# Substitutions in a minibinder against a Clostridium immunity protein 63 domain

The target is the Immunity protein 63 domain-containing protein from Clostridium.

Target sequence: MNTIQELEAWLVKNCYSFQELTIGHHFAPEGIVIEEDGNRFNWCYSERGNKRILKSFDSEKELVDYAMDQLTADKWYKAHIIAFTFDEEKIKELEAYLSERKIGYERNDIPNYTKGRPAYRIFVFGCDIKKTEHLKARYMYA

Starting minibinder: MTKKEQAEELLKRLKKQMEEIDEVLEEDPLSKEAIQLYKNFLDDLMKFYKLAKETDDEELKKAYDIIDPYKDIVRIMLQ

Every structure and binding outcome here is a computational prediction rather than a measurement.

## Step 1: K53W+D68E+I76V

K53W+D68E+I76V ranks lower than the starting design. In the starting binder, K53 on helix 2 hydrogen-bonds to target N50. On helix 3, D68 forms a salt bridge with target R48, and I76 rests against target I81 and F84. Tryptophan adds bulk, glutamate lengthens the acid, and valine shortens a hydrophobic contact. Any of these could matter, but the variant has no reliable pose to inspect.

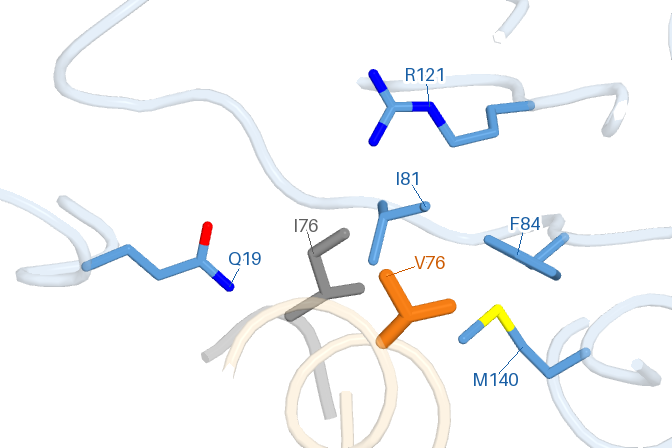
Binder I76V near target I81 and F84, with the old side chain gray, the new one orange and target residues blue. Here and below, any dashes link polar atoms that lie close in one sampled model; the description keeps to bonds found in a majority of the models.

## Step 2: L25F+D65R

L25F+D65R is computed to be unfavorable relative to the start. Binder L25, on helix 1, lies against target Y141, while D65 on helix 3 pairs with target R48. Reversing that charge plausibly turns attraction into repulsion. The variant cannot be placed confidently, so the fit of the larger phenylalanine is unknown.

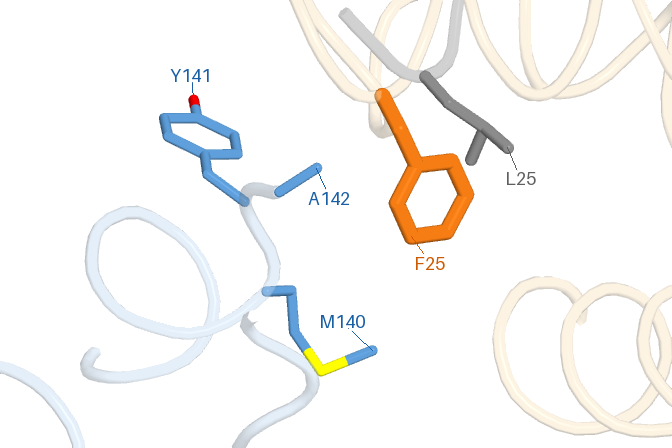
Binder L25F beside target M140, Y141 and A142.

## Step 3: L25M+K53Q+R75K

With L25M+K53Q+R75K, the modelled interaction gets much stronger, and this becomes the best design so far.

The pose shifts. Binder position 25 moves from target Y141 to Y113, and its backbone hydrogen-bonds to target T114. Binder Q53 gives up target N50 to touch G49 and hydrogen-bond to the R48 backbone, a job suited to a neutral amide. Binder K75 keeps the salt bridge to target E30, without arginine's contacts to E20 and P29.

The binder's loop also settles differently: its P29 meets target F86, and its L30 leaves target K136 for the surface around F84. Binder L42 and M46 lose target P29 and F27, respectively. With so much moving, no single substitution can take the credit.

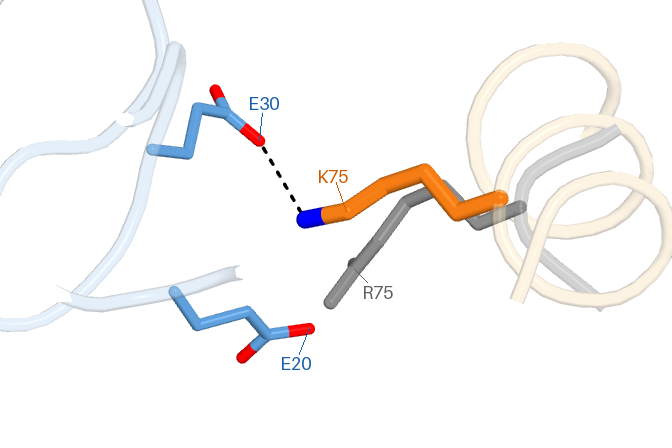
Binder R75K with target E20 and E30, the old binder laid onto the new pose.

## Step 4: L30A+Y49F

L30A+Y49F ranks far below the step 3 design. There, the binder's loop residue L30 covers target F84, T85, F86 and Y141, and Y49 on helix 2 leans on target R48. Alanine removes most of a side chain well matched to an aromatic patch, while phenylalanine removes only a hydroxyl. That makes L30A the likelier cause, although no dependable pose confirms it.

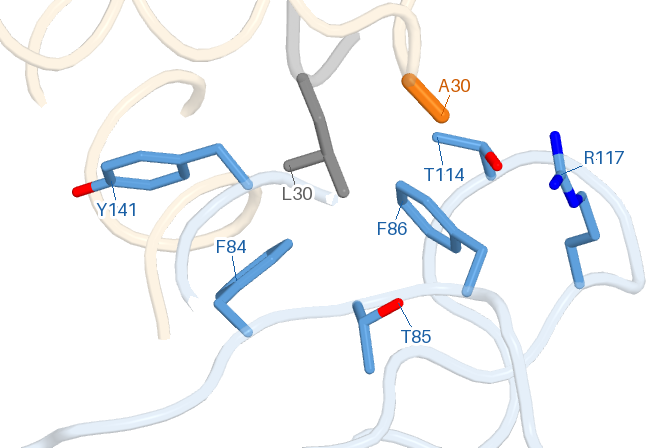
Binder L30A near target F84, T85, F86 and Y141.

## Step 5: M25R+Y64R+K71E

M25R+Y64R+K71E is predicted to be strongly deleterious, and its placement is uncertain. In the best design so far, binder M25 touches target Y113. On helix 3, Y64 lies against target R48, and K71 forms salt bridges with target E30 and E47. The substitutions would put a positive charge beside an arginine and a negative one among glutamates, so repulsion is a reasonable guess.

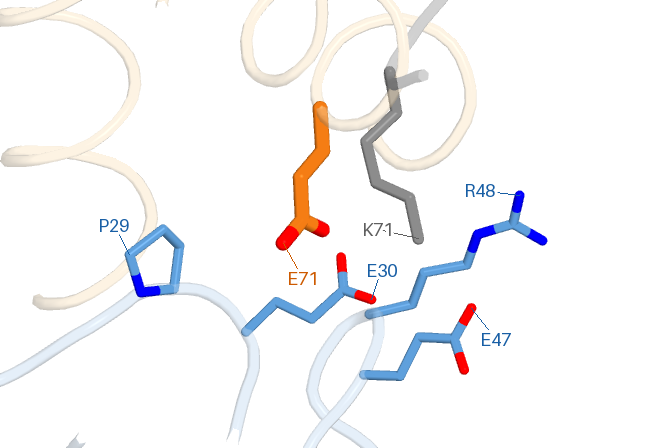
Binder K71E among target P29, E30, E47 and R48.

## Step 6: D65S+D68G

The modelled interaction gets much weaker with D65S+D68G. Both binder aspartates sit on helix 3 and form salt bridges with target R48. Neither replacement is charged, and glycine also tends to destabilize helices. No trustworthy pose emerges, which fits an anchoring role for the acidic pair, though lost charge and lost helix stability cannot be separated.

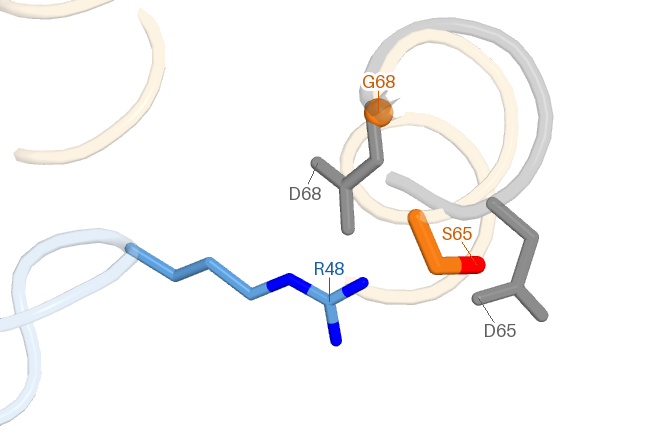
Binder D65S and D68G near target R48, the variant laid onto the earlier design's pose.

## Step 7: L30F+Q53Y

L30F+Q53Y ranks lower than the step 3 design. Binder F30 reaches the same target residues as leucine did, so the ring gains no new partner. Binder Y53 rests on target N50, giving up glutamine's contact with G49 and its hydrogen bond to the R48 backbone. That loss may outweigh a new contact between binder I76 and target Y113.

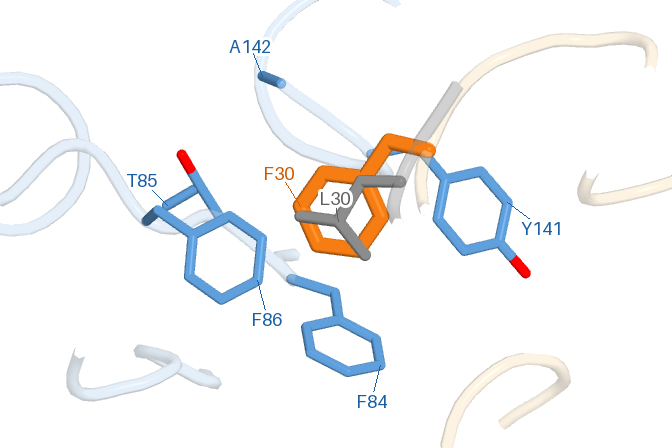
Binder L30F against target F84, T85, F86 and Y141.

## Step 8: Q6E+M25L+Y64L

Q6E+M25L+Y64L is computed to be highly unfavorable. Binder Q6, on helix 1, has no consistent contact with the target. The other substitutions replace the flexible methionine against target Y113 and the aromatic ring against target R48 with branched leucines. Both remain hydrophobic, so shape may be the issue, but the pose is too uncertain to tell.

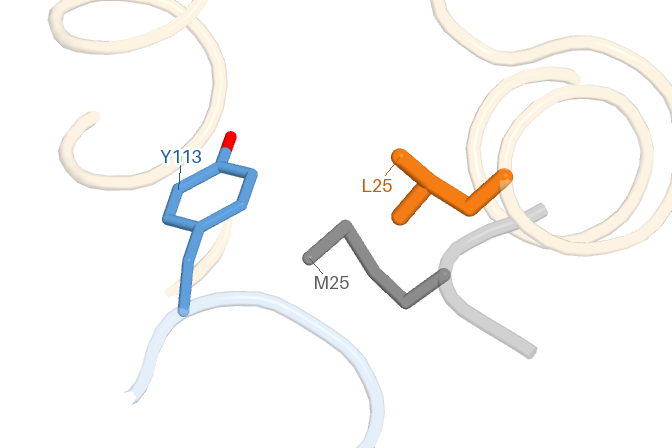
Binder M25L next to target Y113.

## Step 9: M25L+L30S+L78F

For M25L+L30S+L78F, the predicted effect is strongly deleterious. Besides changing the binder's contact with target Y113, it enlarges L78 on helix 3, which only grazes target Y141. It also puts a small polar serine where binder L30 covers the target's F84 patch. Lost hydrophobic burial is a plausible cause, with no reliable pose to check it against.

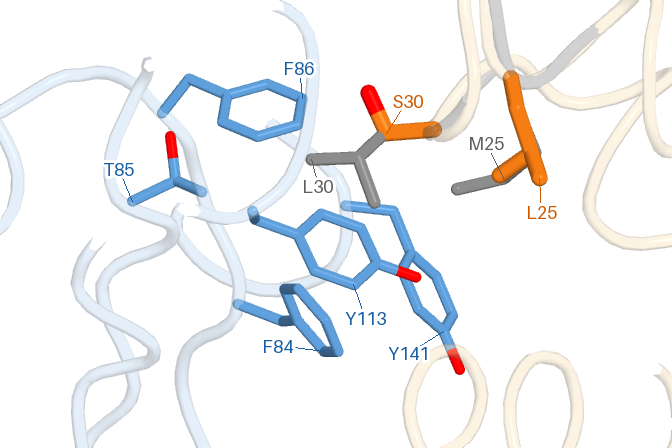
Binder M25L and L30S near target Y113, F84, F86 and Y141, the variant laid onto the earlier design's pose.

## Step 10: L30I+K71N

L30I+K71N ranks much lower than the best design so far. Binder I30 still touches target F84, F86 and Y141, exchanging T85 for A142. Binder N71 manages a hydrogen bond to target E30, but lysine's salt bridges to E30 and E47 are gone. Losing that charge pairing seems the likelier explanation, though isoleucine's different branching could contribute.

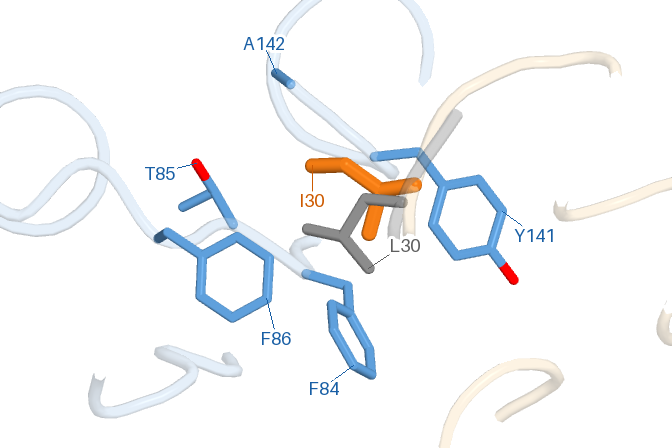
Binder L30I beside target F84, F86, Y141 and A142.

## Step 11: E27K+Y64W

With E27K+Y64W, the modelled interaction is much weaker. Binder position 27, on helix 1, makes no steady target contact with either charge, and W64 lies against target R48 as tyrosine did. The losses appear on the binder's helix 2: M46 leaves target E30, and Q53 loses target G49 and the R48 backbone. The larger ring may disturb the fit around R48, but an indirect effect of the charge reversal remains possible.

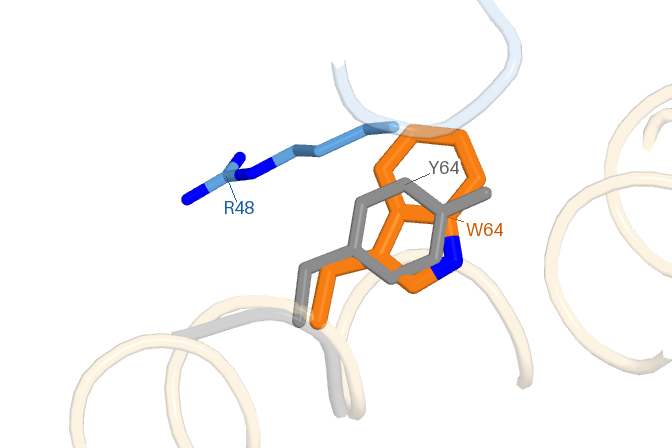
Binder Y64W against target R48.

## Step 12: Y64S+K71R+K75R

Y64S+K71R+K75R is computed to be very unfavorable and yields no confident placement. Serine strips away the binder's ring against target R48. The arginines preserve the positive charges facing target E30, but their broad guanidinium groups need different geometry from lysine. Either kind of change could be responsible.

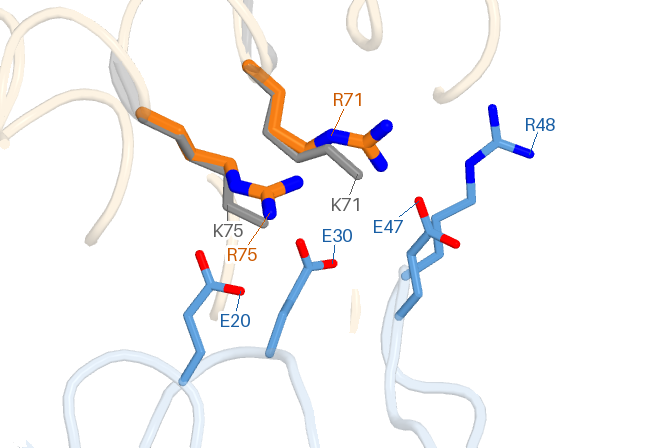
Binder K71R and K75R near target E20, E30, E47 and R48, the variant laid onto the earlier design's pose.

## Step 13: M25L+P29V

M25L+P29V ranks below the step 3 design. The pose shifts, and binder L25 keeps target Y113 but loses the backbone hydrogen bond to T114. In the binder's loop, P29 had rested on target F86. V29 instead touches target M140 and forms a backbone-to-backbone hydrogen bond with it, helped perhaps by the amide hydrogen that proline lacks.

Binder E26 gains a salt bridge to target R117, but binder L30 comes off target F84 and F86. The new polar contacts apparently do not repay the lost packing.

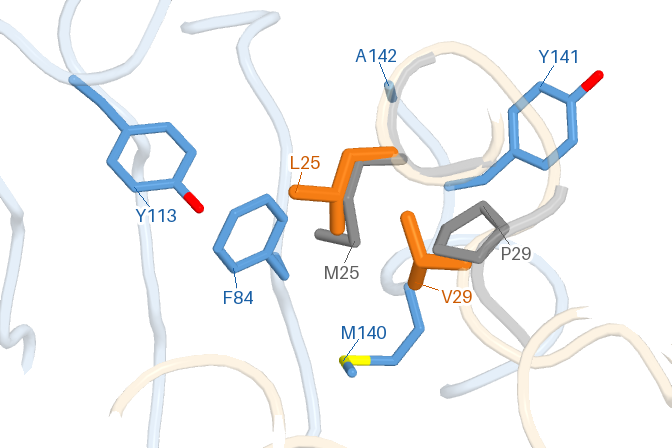
Binder M25L and P29V near target F84, Y113, M140 and Y141, the old binder laid onto the new pose.

## Step 14: L30F+D65Y+M77F

L30F+D65Y+M77F is predicted to be highly deleterious. Binder F30 keeps leucine's partners, and F77 on helix 3 keeps methionine's contacts with target F84, Y113 and Y141. Binder Y65, however, loses the salt bridge to target R48 and finds nothing steady in return. This is the most evident cost, although binder M25 also loses target T114 and binder Q53 loses target G49. A new salt bridge from binder K75 to target E20 does not compensate.

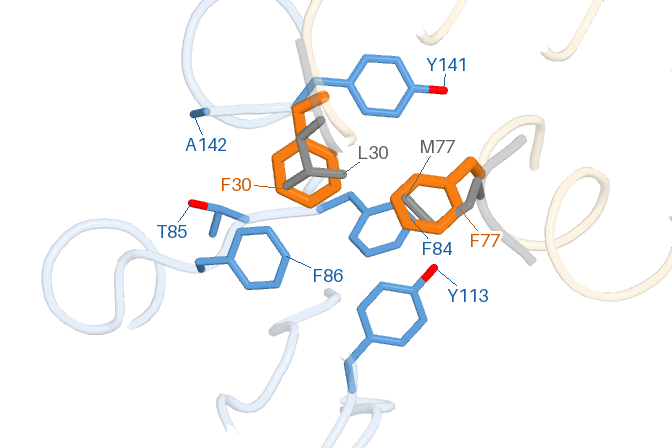
Binder L30F and M77F near target F84, F86, Y113 and Y141.

## Step 15: L30A+D68R+K71R

The modelled interaction weakens sharply with L30A+D68R+K71R. The binder adopts a different pose, in which its A30 has no lasting target contact. Binder R68 lies on target W76 instead of pairing with R48, and binder R71 pairs with target E20 instead of E30 and E47. Removing a hydrophobic contact while reversing a charge beside target R48 probably undermines the earlier arrangement.

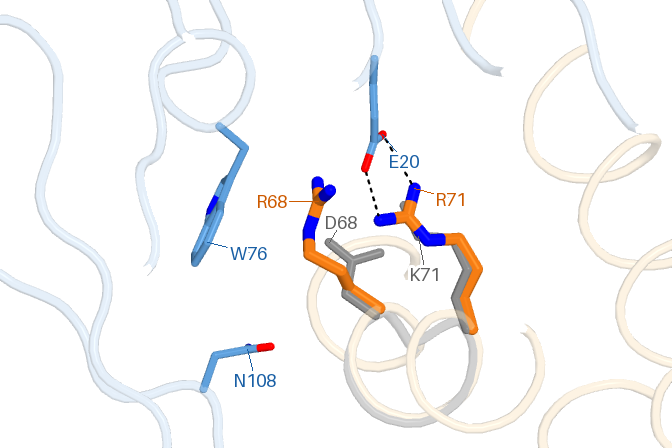
Binder K71R and D68R with target E20, W76 and N108, the old binder laid onto the new pose.

## Step 16: I76M+Q79Y

I76M+Q79Y is predicted to be beneficial and replaces the step 3 design as the best design so far.

Binder I76 touched target F84, whereas the longer, flexible M76 reaches both I81 and F84. At the binder's C terminus, Q79 had hydrogen-bonded to target Q19 and R121. Y79 instead nestles against target F18, Q19 and P29 and hydrogen-bonds to the F27 backbone. Tyrosine seems suited to these loops because it offers both a packing surface and a polar tip.

The pose shifts too, restoring some starting contacts. Binder M25 returns from target Y113 to Y141, L30 to target K136, and L42 to target P29. The gain belongs to the pair, since neither substitution is tested alone.

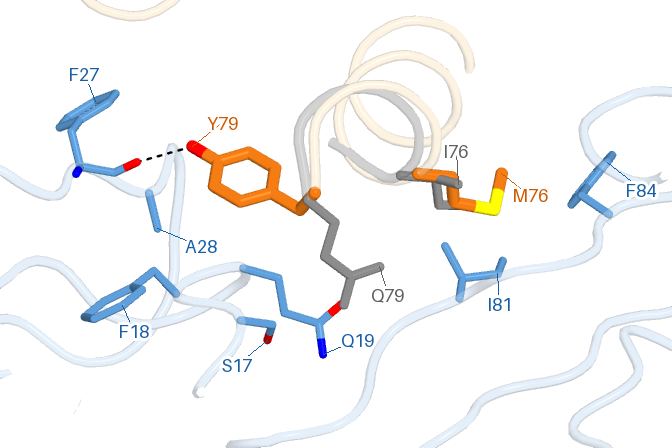
Binder Q79Y and I76M near target F18, Q19, F27, I81 and F84, the old binder laid onto the new pose.

## Step 17: D43E+Y64L+I73F

D43E+Y64L+I73F is predicted to be roughly neutral, so the step 16 design stays. Binder position 43, on helix 2, has no steady target contact either way, and L64 still touches target R48. On helix 3, I73 only brushes target Y113, while F73 reaches F84 and Y141. Binder L30 trades target K136 for A137 and M140, and binder M77 loses M140. Gains and losses may cancel, but an aromatic at binder position 64 appears dispensable in this combination.

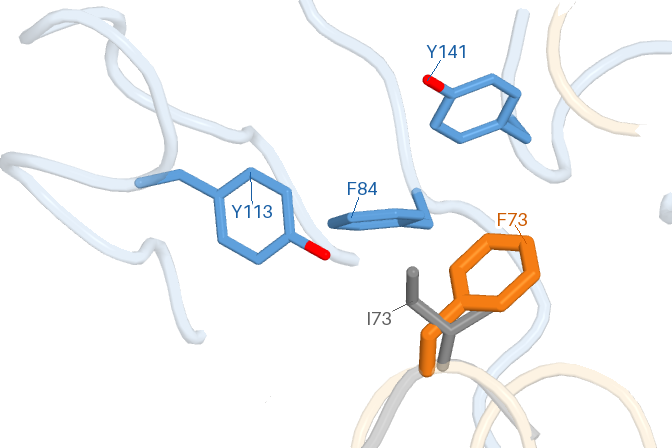
Binder I73F near target F84, Y113 and Y141.

## The final design

The best overall is the step 16 design, carrying L25M+K53Q+R75K+I76M+Q79Y. It ranks far higher than the start, and its interface is predicted with confidence.

Final sequence: MTKKEQAEELLKRLKKQMEEIDEVMEEDPLSKEAIQLYKNFLDDLMKFYKLAQETDDEELKKAYDIIDPYKDIVKMMLY

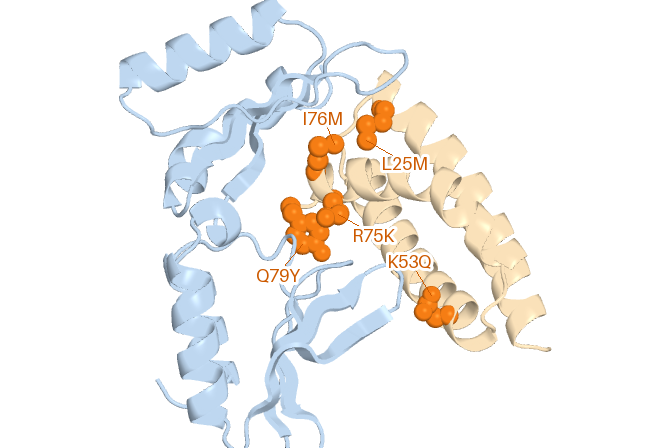
The final complex, with the target pale blue, the binder pale orange and the side chains that differ from the start as orange spheres.

## What this target wants from a binder

The predictions favor matched charges along binder helix 3: aspartates at 65 and 68 for target R48, and lysines at 71 and 75 for target E30, with K75 also reaching E20. Every variant that alters D65, D68 or K71 ranks lower, though always alongside another substitution. Binder Y49 and Y64 pack around target R48, with neutral Q53 nearby at G49 and N50.

They also favor nonpolar contacts around this charged center. Binder L42 and M46 cover target P29, M76 spans target I81 and F84, and M77 meets target M140. Binder Y79 adds a ring and a hydrogen bond among the target's F18 and F27 loops. Methionine at binder position 25 and leucine at 30 persist as their partners change, ending on target Y141 and K136.

The modelled results argue against positive charge facing target R48, removing the lysine at binder position 71, and shrinking binder L30. Extra aromatic bulk is no general remedy: the only added ring carried forward is Y79, which finds both new packing and a backbone hydrogen bond.